# Side-chain recognition between a minibinder and an archaeal Archease domain protein

Target, an Archease domain-containing protein from Archaea: MLPVNVFYKQKMQHTLQSTARPYVPDWMKSLGRCKYPKGEIMSSWPFGTTADIGLRVFSSSPEGVLKEAVLGMQNILLSAAEFDLPWHHSQWNIGKDDWDRMLVKVLEETLYRAEIHNEWVVDISFMLGKQLHCQVAWVDASEVEREVEIKAITRHDLQVRELGAAEQISSPYPEVPDIIGPGWIADVVFDI

Starting binder, 64 residues: MKKKLKKKVKKLIKKKSDDGTYKPTPYKKKGKIYIALYIYNEEKDKSYLYELNLDDEKIELISE

The site had two parts. A loop-and-helix segment of the target, from P22 to Y36, met the binder's helix and first strand, with backbone hydrogen bonds at target R33 and K35. A sheet surface carrying target H89, Q91, M127, H133 and Q135 lay mainly against the binder's second and third strands.

All structures and outcomes here were computed, and none was confirmed by experiment. Each variant was built on the running best and compared with it, and every substitution was in the binder.

## 1. Y40→V

Binder Y40, on the second strand, rested against target M127 and H133. Upon Y40→V, the complex was predicted to form far less readily, and the starting design remained the running best. No reliable bound arrangement emerged. Valine may have been too short to cover the surface that the ring had reached.

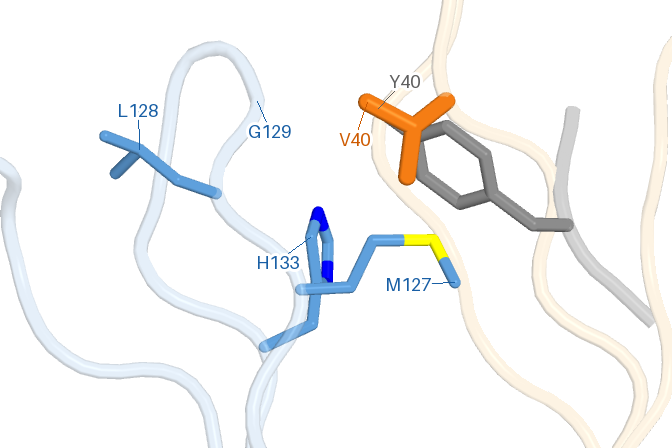
Y40→V overlaid on the earlier pose, with the old side chain gray, the new one orange and target M127, G129 and H133 blue. Here and below, any dashes link polar atoms that lie close in one sampled model; the text goes by what most predictions agree on, which may be fewer bonds.

## 2. Y22→F + L49→F

Binder Y22, on the first strand, lay along target M28 and L31 through C34, hydrogen-bonding to the backbone of M28, K29 and L31. Binder L49, on the third strand, touched target H89, S90 and Q91. With both substitutions made, predicted binding went down, and neither was kept.

F22 retained the ring contacts and backbone pairing but lost the hydroxyl's bonds, while F49 touched only target H89. Either loss could have been responsible.

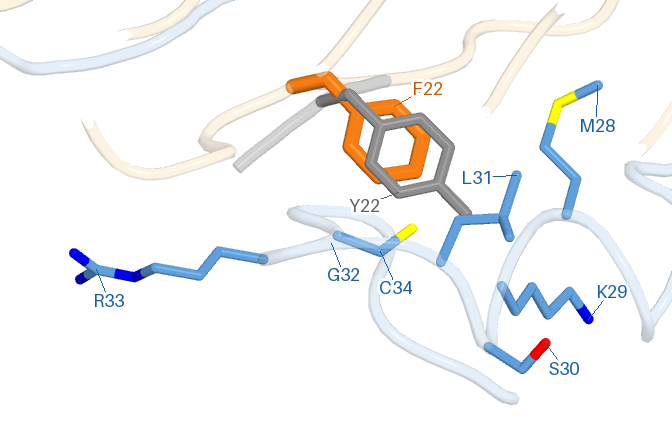
Y22→F beside target residues M28 through C34.

## 3. K29→Q + Y38→F + S47→A

Binder K29, on the first strand, grazed target W87. On the next strands, binder Y38 touched target Q91 and Q135, and binder S47 hydrogen-bonded to Q91. Following these substitutions, the modelled complex was more stable, and the variant became the running best.

Q29 met target P86 and bonded to the backbone of W87. F38 added contacts with target M127, H133 and C134, while A47 kept its backbone bond to Q91 and touched H133. Shedding hydroxyls may have let the sheets fit more closely, although no single substitution could be credited.

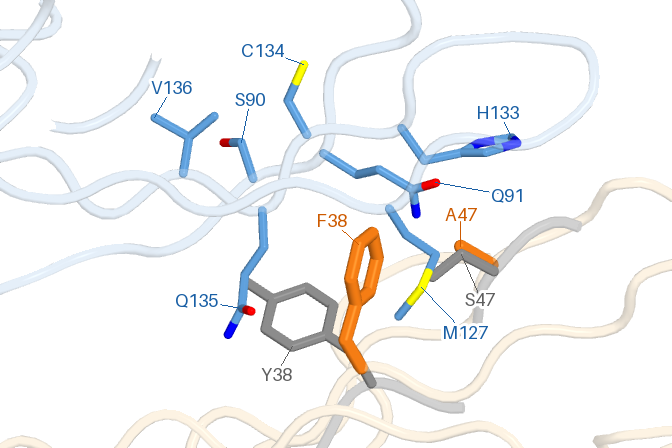
Y38→F + S47→A with target Q91, M127, H133, C134 and Q135.

## 4. Y40→F

Binder Y40 still lay against target M127 and H133. When Y40→F was tried, modelled binding dropped sharply, and the running best stood. The variant could not be placed on the target with confidence, so no contacts explained why removing a hydroxyl cost so much in this background.

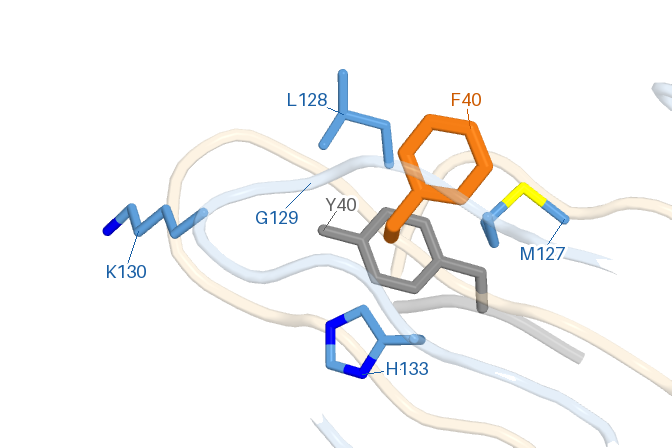
Y40→F overlaid on the earlier pose, near target M127, G129 and H133.

## 5. K28→T

Binder K28, on the first strand, only brushed target P22. For K28→T, the prediction was no real difference, and lysine stayed. Threonine made the same marginal contact, with small adjustments elsewhere, suggesting that this position contributed little to recognition.

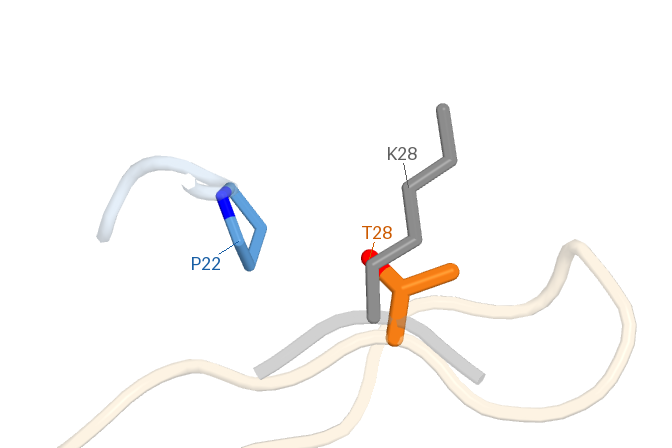
K28→T beside target P22.

## 6. I13→V + Y22→V + P24→L

Binder I13, in the helix, touched target L31. Binder Y22 engaged the target from M28 to K35, and binder P24 sat against target V24, C34 and Y36. Upon these substitutions, the complex was predicted to form less readily, and the variant was set aside.

V13 had no lasting contact. V22 kept the backbone pairing, but its side chain reached only target C34, and L24 traded target V24 and Y36 for M28. A looser hold on this segment was the likely cause, though the substitutions could not be separated.

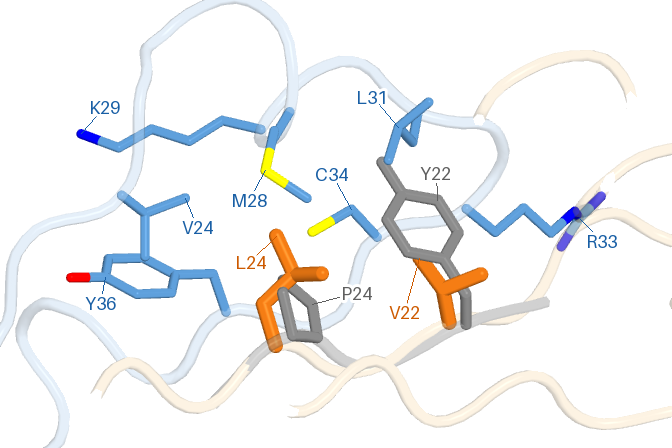
Y22→V + P24→L with target V24, M28, L31, C34 and Y36.

## 7. Y27→F

Binder Y27, on the first strand, leaned on target W87 and H89. With phenylalanine in its place, predicted binding went down steeply, so tyrosine was retained. No dependable complex was obtained. The hydroxyl might have offered a polar partner to H89, but the running best's contacts did not establish this.

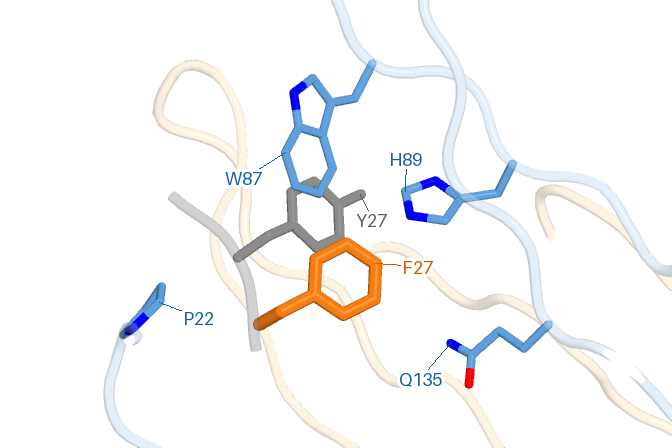
Y27→F overlaid on the earlier pose, with target P22, W87, H89 and Q135.

## 8. D19→N + Y22→Q

Binder D19, in a loop, formed a salt bridge with target R33, while binder Y22 held the surrounding segment through its ring, hydroxyl and backbone. Following both substitutions, the modelled complex was far less stable, and neither was carried forward.

N19 scarcely reached R33, and Q22 lay elsewhere, against target M127 and bonded to the backbone of F126. Binder G20 also lost its backbone bond to R33. Removing charge and ring together probably disrupted the strand's alignment with the target.

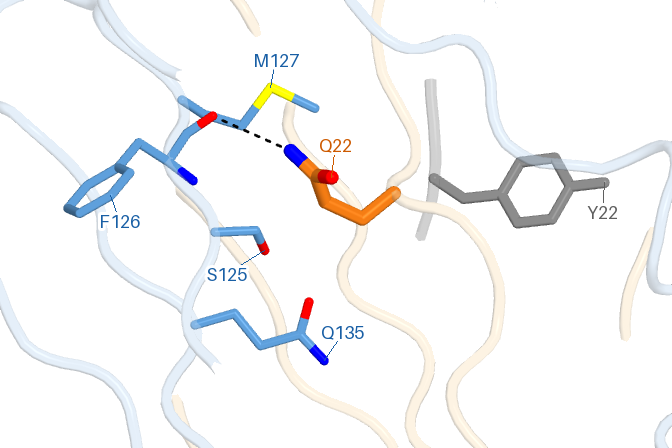
Y22→Q with target S125, F126, M127 and Q135, the old binder overlaid on the new pose.

## 9. K10→M

Binder K10, in the helix, rested on target L31. When K10→M was tried, modelled binding held about steady, and the running best was unchanged. Methionine touched the same leucine, so the hydrocarbon portion of lysine probably already supplied what this contact needed.

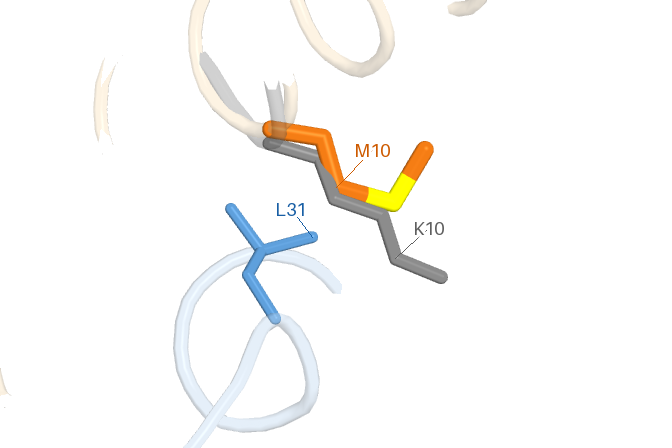
K10→M beside target L31.

## 10. P24→A + F38→Y + A47→I

Binder P24 touched target V24, C34 and Y36. Binder F38 covered target Q91, M127 and H133 through Q135, and binder A47 met Q91 and H133. For this combination, the prediction was far worse, and it was discarded.

There was no trustworthy bound structure to inspect. Lost proline packing, a restored hydroxyl at 38 and crowding at 47 were all plausible contributors.

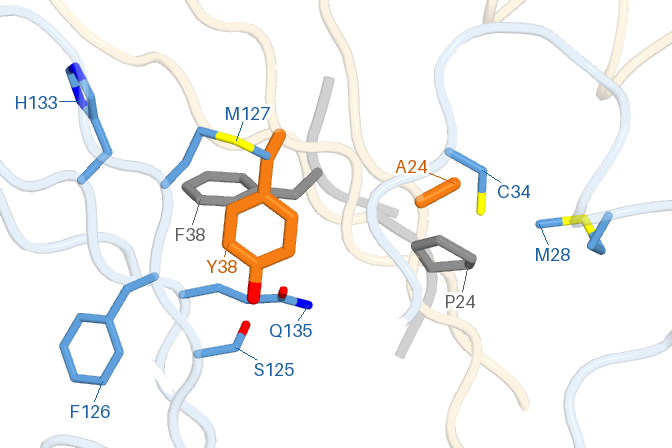
F38→Y + P24→A overlaid on the earlier pose, with target M28, C34, M127, H133 and Q135.

## 11. A47→D

Binder A47 touched target H133 and bonded through its backbone to Q91. Upon A47→D, the complex was predicted to form less readily, and alanine stayed.

D47 kept the backbone bond and gained a hydrogen bond to target Q135, but the binder shifted, and its first strand lost interactions with target M28, R33 and F126. The larger, charged side chain seemingly fitted only at the expense of contacts elsewhere.

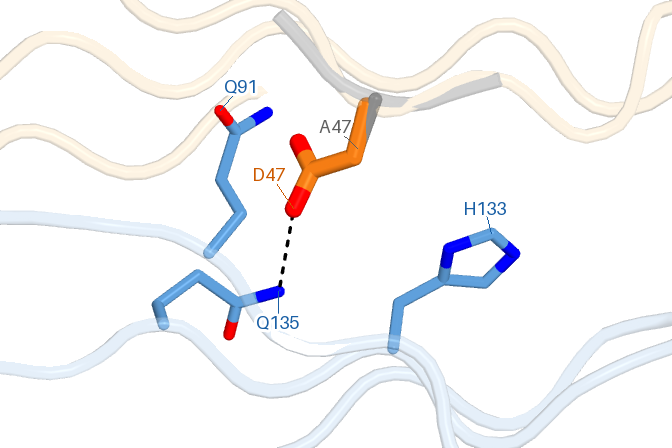
A47→D with target Q91, H133 and Q135.

## 12. K23→Q

Binder K23, on the first strand, lay against target K35 and M127 and bonded to the backbone of F126. With glutamine there, predicted binding went up, giving a new running best.

Q23 kept the K35 and F126 interactions, left M127 and added a hydrogen bond to target S125. A neutral amide probably suited this spot because it could both donate and accept hydrogen bonds without placing a positive charge beside target K35.

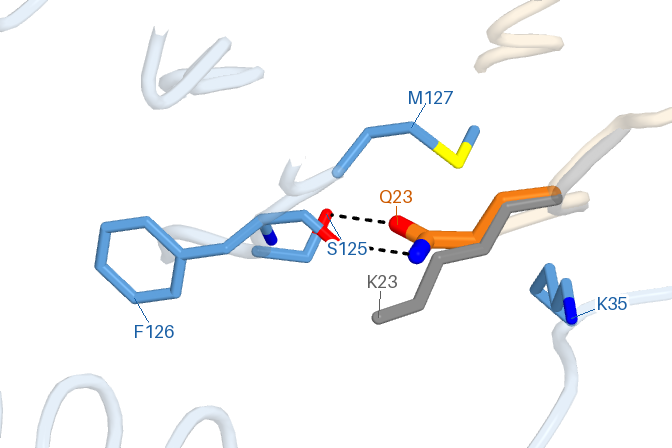
K23→Q with target K35, S125, F126 and M127.

## 13. A36→V + Y40→F

On the binder's second strand, A36 only skimmed target H89 and Q135, while Y40 touched target M127 and H133. Following both substitutions, the modelled complex was more stable, and the pair joined the running best.

V36 settled against H89 and Q135, and F40 added target G129 to the ring's contacts. Valine plausibly filled a gap between the sheets. Y40→F alone had fared far worse in variant 4, so its effect appeared to depend on context, which now included both V36 and Q23.

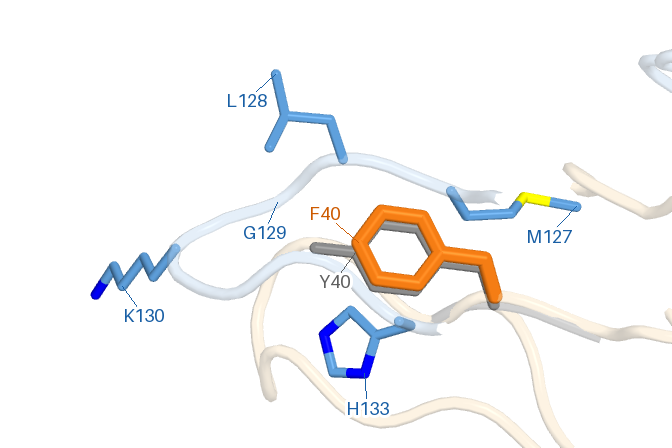
Y40→F with target M127, G129, K130 and H133.

## 14. L5→I + I33→F

Binder L5, in the helix, touched target W27, whereas binder I33, on the second strand, had no persistent target contact. When the pair was tried, modelled binding dropped sharply, and the running best stood.

The bound arrangement was too uncertain to show a cause. A β-branched residue may have suited the helix less well, or the added ring may have crowded its neighbours.

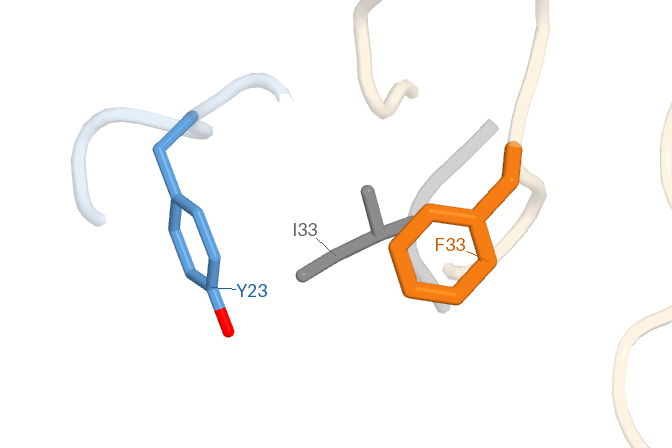
I33→F overlaid on the earlier pose, near target Y23.

## 15. E42→D

Binder E42 sat in a loop without consistently touching the target. For E42→D, the prediction was far worse, and glutamate was kept. No well-defined complex resulted, and the contacts did not explain so large a response to a shorter side chain of the same charge.

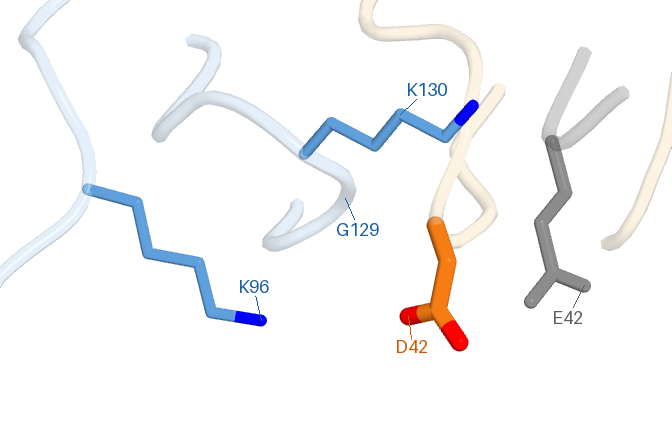
E42→D overlaid on the earlier pose, with target K96, G129 and K130.

## 16. T25→H + P26→W + V36→N

Binder T25 lightly touched target D123, S125 and Q135. Binder P26 lay on target P22, Y23 and V24, and binder V36 on target H89 and Q135. Upon these substitutions, the complex was predicted to form less readily, and none was kept.

H25 hydrogen-bonded to target D123 and N36 to target H89, while W26 kept proline's partners. However, binder F38, L49 and L54 lost contact with target F126, Q91 and P25, respectively. The new polar bonds apparently did not repay the lost packing.

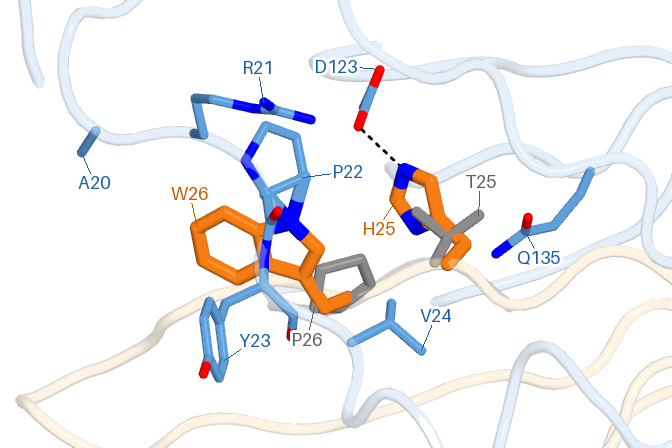
P26→W + T25→H with target P22, Y23, V24, D123 and Q135.

## The resulting binder

The best design overall was variant 13, which carried K23→Q + K29→Q + A36→V + Y38→F + Y40→F + S47→A and was predicted to bind far better than the start.

Final sequence: MKKKLKKKVKKLIKKKSDDGTYQPTPYKQKGKIYIVLFIFNEEKDKAYLYELNLDDEKIELISE

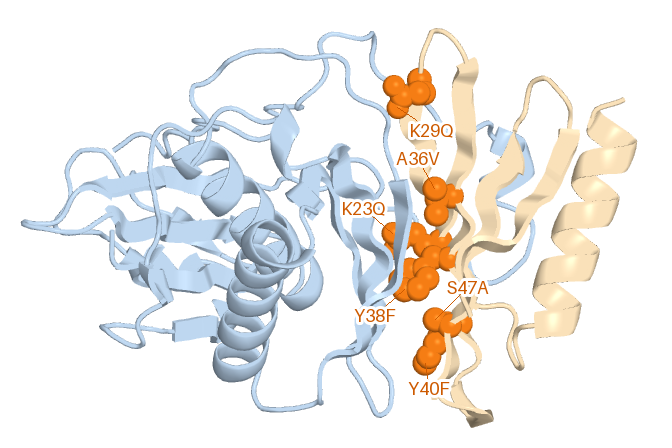
The whole final complex, with the target pale blue, the binder pale orange and side chains that differ from the start as orange spheres.

## What the target wanted from a binder

Along the target's loop-and-helix segment, the predictions favored a backbone-paired binder strand with tyrosine at 22, whose ring supplied packing while its hydroxyl bonded to the target backbone. Binder D19 paired with target R33, and prolines at 24 and 26 provided compact nonpolar surfaces. Every variant altering these positions fared worse, although none altered one alone. Beside target K35 and S125, neutral glutamine at 23 was preferred to lysine. The binder helix covered target W27 and L31, with lysine or methionine serving about equally at 10.

Against the target sheet, the predictions favored close, mostly nonpolar packing: valine at 36, phenylalanine at 38, an aromatic ring at 40 and a small alanine at 47. Tyrosine at 27 and glutamine at 29 engaged the region around target W87. The gains here came in combinations, and phenylalanine at 40 succeeded only alongside V36 and Q23.

The predictions argued against valine at 40, aspartate at 47, phenylalanine at 27 and, for unexplained reasons, aspartate at 42. More generally, they disfavored adding hydrogen bonds at the cost of existing packing or the alignment of the binder's first strand.